Researcher: The target is a DUF3846 domain-containing protein from Burkholderia: MVEVVRVNAQRETLALEGLTEFEILRALQNAVGGYIQVLRLRDGSIMVANEDGDIRNLPYNALASGLAGDQIVGDVVVMSDAEMRKYMGD

The starting antibody Fv is: VH: QVQLVQSGAEVKKPGSSVKVSCRASGGNFESYGFSWVRQAPGQGLEWMGGIIVFFGKTHYAQKFQGRVTITADASTSTAYMELSSLRSEDTAVYYCARNHFLFGSDSGSVSVFLDYWGQGTLVTVSS VL: AIRMTQSPSSVSASVGDRVTITCRASQSSGTYVAWYQQKPGKAPKLLIYSTSTLESGVPSRFSGSGSGTDFTLTISSLQPEDFATYYCQQGDLYPITFGPGTKVDIK

Backbone model:
């Protein structure tokens, strides 16, 4: 399931089924509050984070940091490799 | 700062193909798209096509459909454009440029713009 | 695809002049434009995106406006480095289309 992982530790489903590539990109940018960067995690899953999070002084995200094994700030989107291929690849 | 560095100038014969590379540095390569824009001598800008690297999805201008192939290699942070069946009118400077997408508050609004450009690659097609 | 026109095709102006370039799209709604500056032998440079938003590092003498089918780039006080060709561009994602360009020359 594609999820938004909030700084407040809440997880929310992000519905991408049936969306066009533009609509998916818009949903990702809205979820992180700006332009995106894509981080590939050690298990092959994908984390989408705010590209300017450090510059914008976004708050620490403990759940996301635990998933990434690195310091992550702001709200993020997390998806499996299978979900990434389903919505974002051929 | 993002920089786009393109491969060098090429001289080609009619009927051959050319493949131009565009190496990106200073940014997150997978996060954006790349467009290819050409400019014939003394002429304006003409969009050829683009790729959204994150999706792996390509789009081509109708004029070039069937002759152009755009690819990206995230492991080398390099985008490519290959133009086949070259003619003399394909003589131009070929630019790569990074796409950026900005969405308005309503679902139908989008702004696509090219924020960083490569230096250009002159392709000359002559017999 | 959306066709773009520009007016004028060229303009001769002096340093300090106010210069206005108009861009028209063949259809309206959902269209935003970007503006680019190109000097001879150089790649285009982004000036304005989303119709009116100034790119970082671009002088405040440049401004953009418009809606629907009609869009305008204004240079409030022309400087010597502003002599160039200016292109408008629309993008409802793909296909991206450019206007034919407006050349701004020394009078």
């Amino acid at each position: 399931m594609v999820e938004v992982v909030r700084v407040n530790a809440q997880r929310e489903t992000l519905a991408l089924e049936g969306l066009t590539e533009f609509e998916i990109l818009r949903a990702l940018q809205n979820a992180v509050g700006g332009y995106i960067q894509v981080l590939r995690l050690r298990d092959g899953s994908i984390m989408v984070a705010n590209e300017d999070g450090d510059i914008r002084n976004l708050p620490y995200n403990a759940l996301a940091s635990g998933l990434a094994g690195d310091q992550i700030v702001g709200d993020v989107v997390v998806m499996s490799d299978a979900e990434m291929r389903k919505y974002m690849g051929d | 700062q993002v920089q786009l560095v393109q491969s060098g100038a090429e001289v080609k014969k009619p009927g051959s193909s050319v493949k131009v590379s565009c190496r990106a540095s200073g940014g997150n390569f997978e996060s954006y798209g790349f467009s290819w824009v050409r400019q014939a001598p003394g002429q304006g800008l003409e969009w050829m096509g683009g790729i959204i690297v994150f999706f792996g999805k390509t789009h081509y201008a109708q004029k070039f459909q069937g002759r152009v192939t755009i690819t990206a290699d995230a492991s080398t942070s390099t985008a490519y454009m290959e133009l086949s069946s070259l003619r003399s009118e394909d003589t131009a400077v070929y630019y790569c440029a990074r796409n950026h997408f900005l969405f308005g508050s309503d679902s139908g609004s989008v702004s696509v713009f090219l924020d960083y450009w490569g230096q250009g690659t002159l392709v000359t097609v002559s017999s | 695809a959306i066709r773009m026109t520009q007016s004028p095709s060229s303009v001769s102006a002096s340093v300090g002049d106010r210069v206005t370039i108009t861009c028209r799209a063949s259809q309206s709604s959902g269209t935003y434009v970007a503006w680019y500056q190109q000097k001879p032998g150089k790649a285009p440079k982004l000036l304005i995106y989303s119709t009116s938003t100034l790119e970082s590092g671009v002088p405040s003498r440049f401004s953009g406006s418009g809606s629907g089918t009609d869009f305008t780039l204004t240079i409030s006080s022309l400087q010597p480095e502003d002599f160039a060709t200016y292109y408008c561009q629309q993008g409802d994602l793909y296909p991206i289309t450019f206007g034919p360009g407006t050349k701004v020359d020394i009078k």

Where does it sit?

Modeller: Every structure and binding effect here is computed, not measured. Numbering runs sequentially along each chain, without an antibody scheme. The site spans the target's E21–N30 helix, the adjoining Y35 and V38, loop residue E51 and helical M88. Heavy-chain F54, F55, F101 and F103 cover its nonpolar parts, with hydrogen bonds around them.

Researcher: What does heavy-chain F101->L do? This CDR-H3 ring packs against target F22 and L25.

Modeller: It is predicted to bind more weakly, and no reliable pose emerges. Leucine probably covers that hydrophobic helix face less fully.

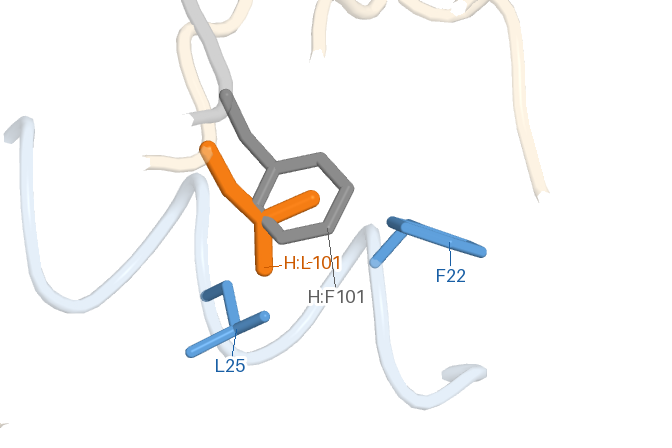
Heavy-chain F101->L beside target F22 and L25, with the old side chain gray, the new one orange and target residues blue. These views use one predicted model apiece and draw its polar contacts as dashes; some don't hold up in repeat predictions, and the text doesn't count them.

Researcher: And heavy-chain H59->R, L102->W and F113->W? H59 hydrogen-bonds to target E21, while the others graze target Y35.

Modeller: The trio scores below the start, with its placement uncertain. Arginine could pair with glutamate, but all three replacements are larger and may crowd the interface.

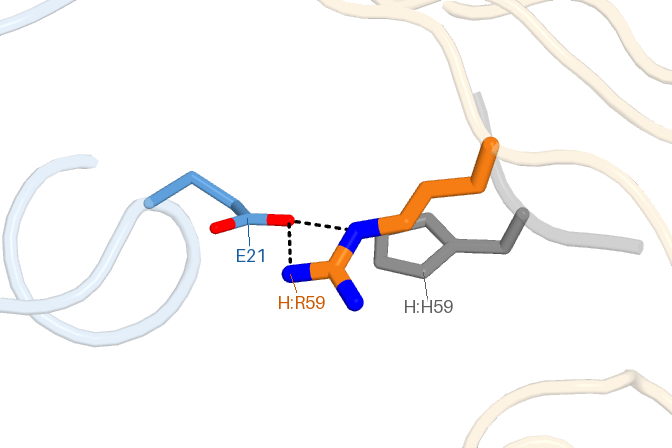
Heavy-chain H59->R beside target E21.

Researcher: What about heavy-chain S109->A, in CDR-H3? The serine has no steady target contact.

Modeller: That is predicted to be beneficial and becomes the running best. Alanine only brushes target R26, so the contacts don't explain the gain.

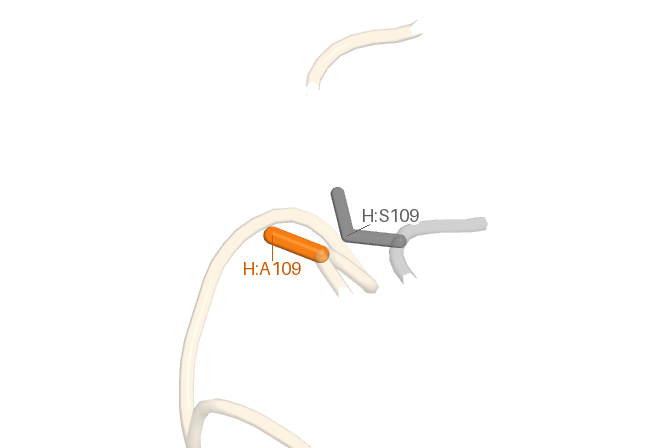
Heavy-chain S109->A, with no target residue close enough to draw.

Researcher: Suppose we add heavy-chain N28->Y and G104->F? N28, in CDR-H1, lies against target Q37 and hydrogen-bonds to the target's V38 backbone. G104's backbone bonds to target R26.

Modeller: They are predicted to destabilize the complex greatly, leaving no dependable pose. Large rings may fit poorly where small residues made hydrogen bonds, though either could be responsible.

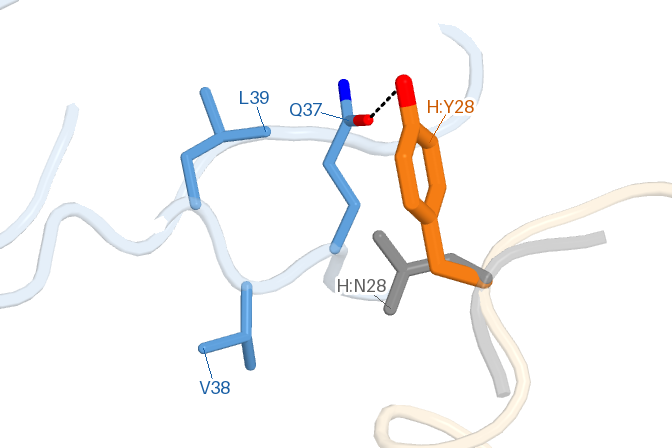
Heavy-chain N28->Y beside target Q37, V38 and L39.

Researcher: And heavy-chain N28->G alone, at that same contact with target Q37 and V38?

Modeller: It scores below the running best and cannot be placed confidently. Asparagine's amide plausibly grips the strand's backbone in a way neither glycine nor tyrosine reproduces.

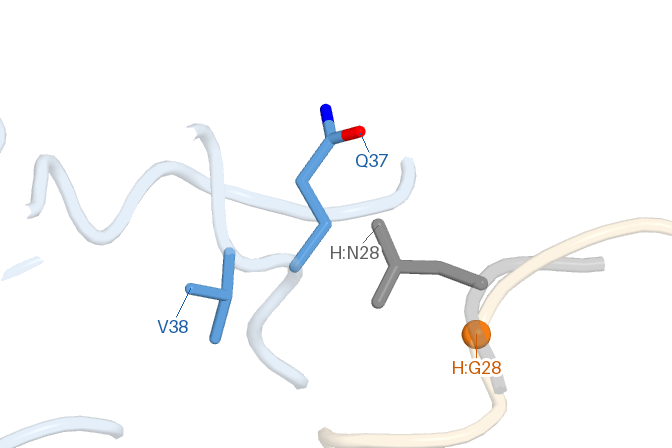
Heavy-chain N28->G beside target Q37 and V38.

Researcher: How do heavy-chain F103->Y and F113->L fare? F103 rests on target L25, R26 and Q29, with a backbone hydrogen bond to Q29. F113 rests on target Y35.

Modeller: The pair is computed to be strongly unfavorable, and the pose is unresolved. Burying a hydroxyl may be costly, or leucine may cover Y35 poorly.

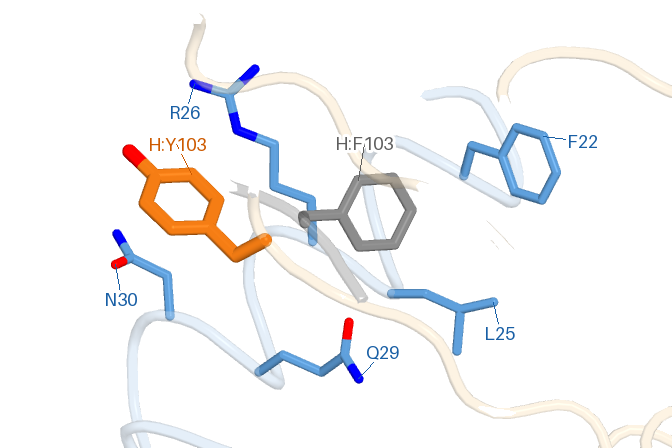
Heavy-chain F103->Y beside target F22, L25, R26, Q29 and N30.

Researcher: In CDR-H2, what about heavy-chain I52->A, F54->L and F55->I? I52 touches target E21 and F22, F54 touches target V38, I46 and M84, and F55 touches target E21, I24 and L25.

Modeller: This version is predicted to bind far more weakly, without a trustworthy pose. Shrinking all three probably leaves the hydrophobic surface underfilled.

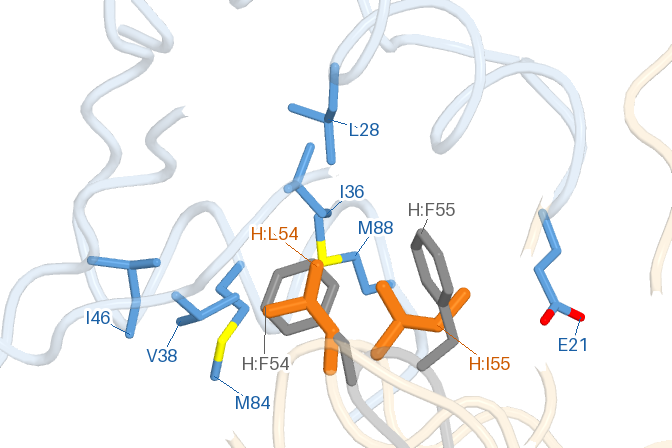
Heavy-chain F55->I and F54->L beside target E21, L28, I36, V38, I46, M84 and M88.

Researcher: Take heavy-chain H100->R, G104->D and F113->R. H100 and F113 flank target Y35, and G104 has its backbone bond to target R26.

Modeller: Together they are predicted to stabilize the complex, and all carry forward. Both arginines pack against Y35, and R100 forms a salt bridge with target E51. D104 only skims R26, and heavy-chain S31 loses its bond to target V38's backbone. Arginine may suit this spot by offering a flat face to tyrosine and a charge to glutamate, but no substitution is isolated.

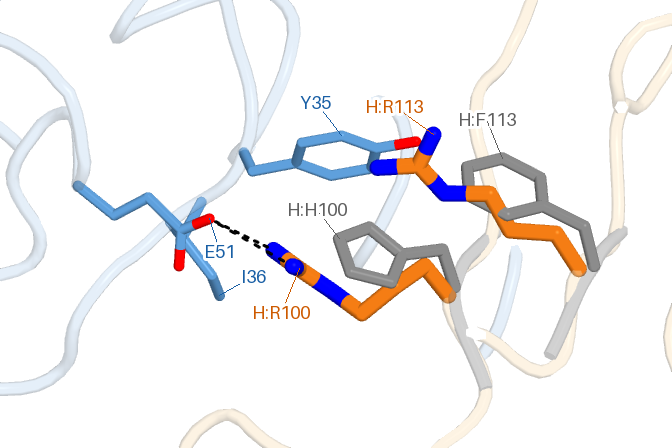
Heavy-chain H100->R and F113->R beside target Y35, I36 and E51.

Researcher: What of heavy-chain F55->I with R100->V? F55 contacts target E21, I24 and L25, while R100 contacts target Y35 and E51.

Modeller: The prediction is deleterious. I55 touches E21 and target M88 but leaves I24 and L25, and V100 keeps Y35 without the salt bridge. Heavy-chain F103 also slips off target Q29. New hydrogen bonds from heavy-chain S31 and Y32, to target V38 and E51 respectively, apparently don't compensate.

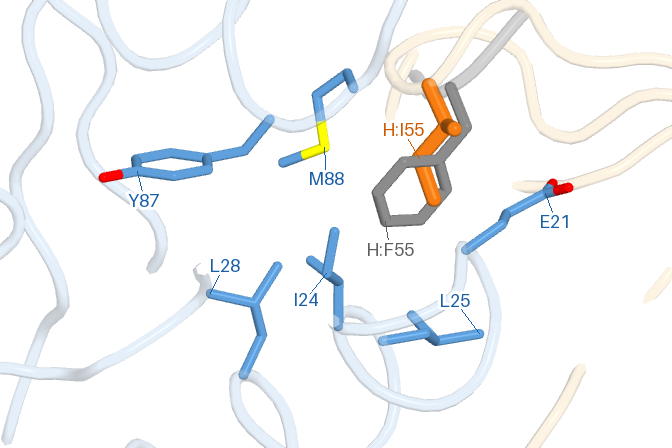
Heavy-chain F55->I beside target E21, I24, L25, L28, Y87 and M88.

Researcher: Consider heavy-chain N28->G, F55->M and F103->N. N28 holds the target's Q37–V38 strand, and both rings lie on the helix around target L25.

Modeller: That scores far below the running best, with no credible pose. N28->G is already unfavorable alone, and losing both rings probably removes much nonpolar packing.

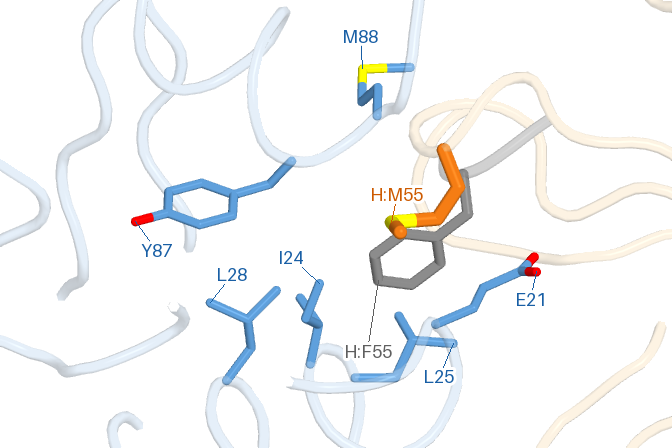
Heavy-chain F55->M beside target E21, I24, L25, L28, Y87 and M88.

Researcher: And heavy-chain R100->H with light-chain Y32->L and S52->D? R100 engages target Y35 and E51, while neither light-chain residue has a steady target contact.

Modeller: Weaker binding is predicted. H100 keeps Y35 but loses the salt bridge, and heavy-chain S31 trades target I36 for V38. The light-chain replacements remain out of contact. The missing charge is a likely cause, though indirect light-chain effects remain possible.

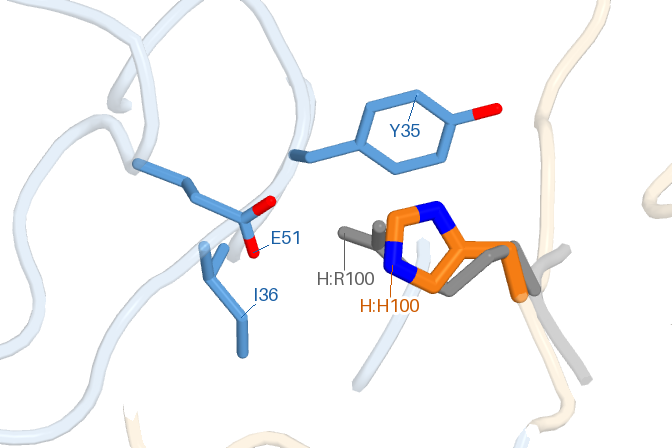
Heavy-chain R100->H beside target Y35, I36 and E51.

Researcher: What happens with just heavy-chain F55->S, at the ring against target E21, I24 and L25?

Modeller: It is predicted to be highly deleterious, and the binder's position is unclear. A small polar side chain presumably cannot cover this nonpolar patch, which fits the poorer results with isoleucine and methionine in combinations.

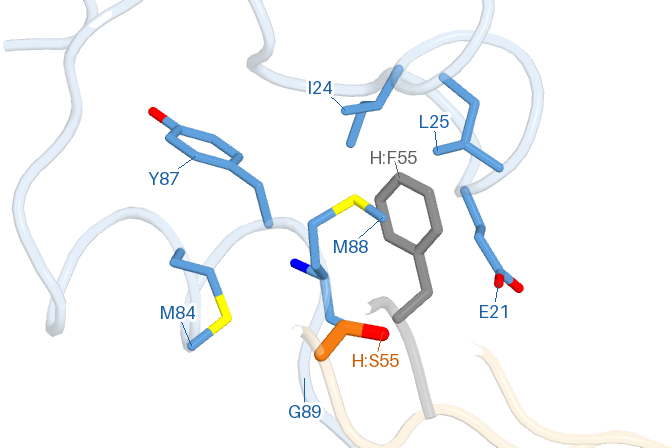
Heavy-chain F55->S beside target E21, I24, L25, M84, Y87, M88 and G89.

Researcher: How about heavy-chain I52->F and F54->W? I52 meets target F22, and F54 nestles among target V38, I46, M84 and M88.

Modeller: A large destabilization is predicted, with no settled pose. The larger rings may overfill the space. Since shrinking these positions also accompanies a loss, fit may matter more than hydrophobicity alone.

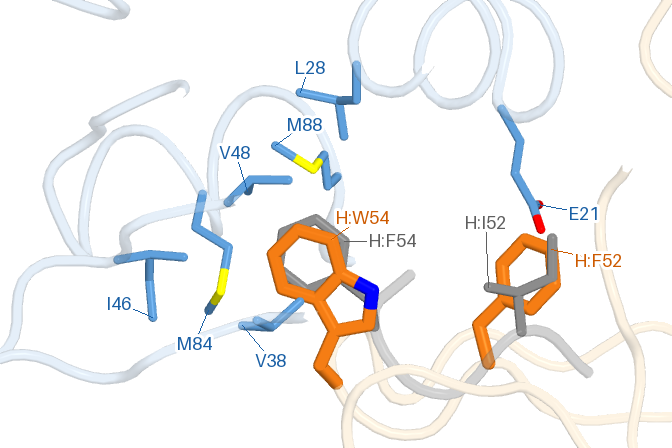
Heavy-chain F54->W and I52->F beside target E21, L28, V38, I46, V48, M84 and M88.

Researcher: What about heavy-chain E30->N, F55->I and S105->L? E30 forms a salt bridge with target R40, F55 covers target E21, I24 and L25, and S105 has no steady contact.

Modeller: The combination is computed to be very unfavorable and yields no convincing pose. Losing a charge pair along with the ring could explain it, but their shares are unknown.

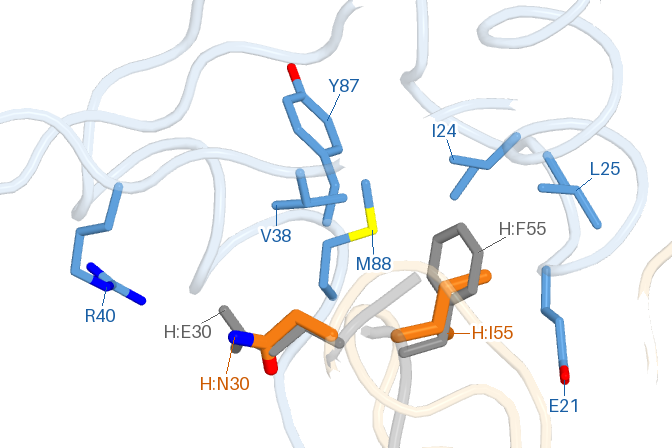
Heavy-chain F55->I and E30->N beside target E21, I24, L25, V38, R40, Y87 and M88.

Researcher: And heavy-chain G33->V with N99->Q, in CDR-H1 and CDR-H3? Neither original residue steadily touches the target.

Modeller: The pair is predicted to bind more tightly and joins the running best. The replacements make no steady contact either, but heavy-chain F101 gains target Q29 and heavy-chain L102 gains target G34. Heavy-chain S31 shifts from target I36 to V38's backbone, and heavy-chain N28 leaves target Q37. The substitutions may reposition the loops from behind.

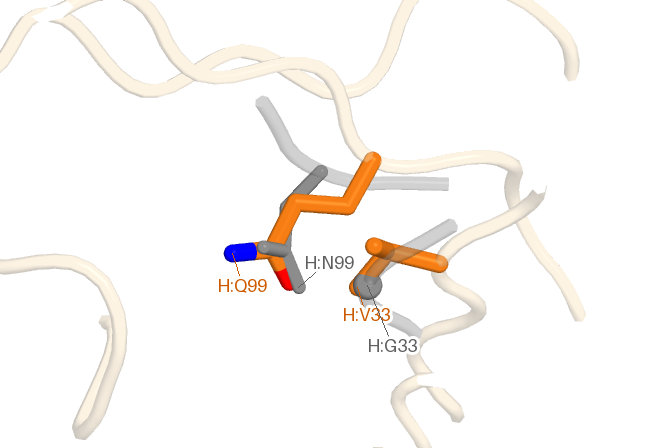
Heavy-chain G33->V and N99->Q, with no target residue close enough to draw.

Researcher: What do heavy-chain D104->S and G108->D do? D104 now lacks a steady target contact, and G108 grazes target R26.

Modeller: This round scores well below the running best. Neither replacement holds a target contact, although heavy-chain R100 gains a salt bridge with target D52. The contacts don't explain the drop; losing glycine's flexibility might strain the loop.

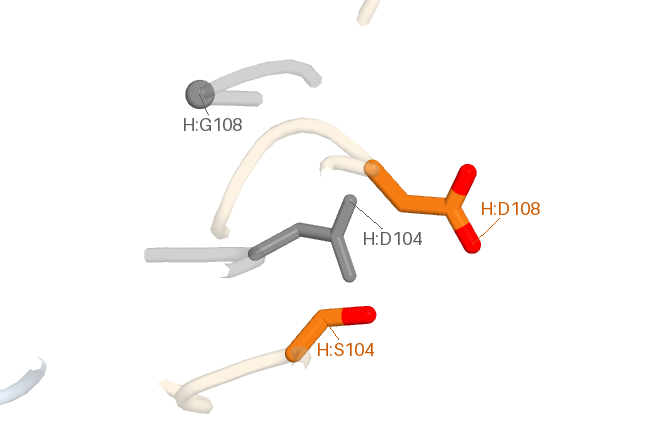
Heavy-chain G108->D and D104->S, with the old binder laid onto the new pose and no target residue close enough to draw.

Researcher: Which design comes out best overall?

Modeller: The one carrying heavy-chain G33->V, N99->Q, H100->R, G104->D, S109->A and F113->R: VH: QVQLVQSGAEVKKPGSSVKVSCRASGGNFESYVFSWVRQAPGQGLEWMGGIIVFFGKTHYAQKFQGRVTITADASTSTAYMELSSLRSEDTAVYYCARQRFLFDSDSGAVSVRLDYWGQGTLVTVSS VL: AIRMTQSPSSVSASVGDRVTITCRASQSSGTYVAWYQQKPGKAPKLLIYSTSTLESGVPSRFSGSGSGTDFTLTISSLQPEDFATYYCQQGDLYPITFGPGTKVDIK

It is predicted to bind much more tightly than the start, with moderate confidence in the modelled interface.

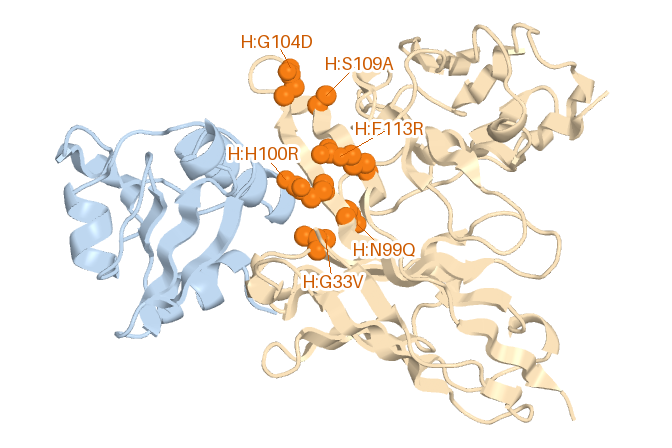
The final complex, target pale blue and binder pale orange, with side chains that differ from the start as orange spheres.

Researcher: What does this target want from a binder?

Modeller: The predictions favor phenylalanines at heavy-chain 54, 55, 101 and 103, covering the target's L25 helix face and the V38, I46, M84 and M88 patch. Evidence is most direct for 55 and 101.

Around that core, they favor heavy-chain N28 bonding to target V38's backbone and, as part of a combination, heavy-chain arginines at 100 and 113 against target Y35, with R100 reaching target E51. Heavy-chain K57 and H59 meet target E21, while light-chain D92 and L93 cover target F22.

They argue against shrinking the core rings or making them polar, adding bulk at close contacts, and removing R100's charge. Modest substitutions just outside the contact surface can help, though loop changes there can also cost heavily.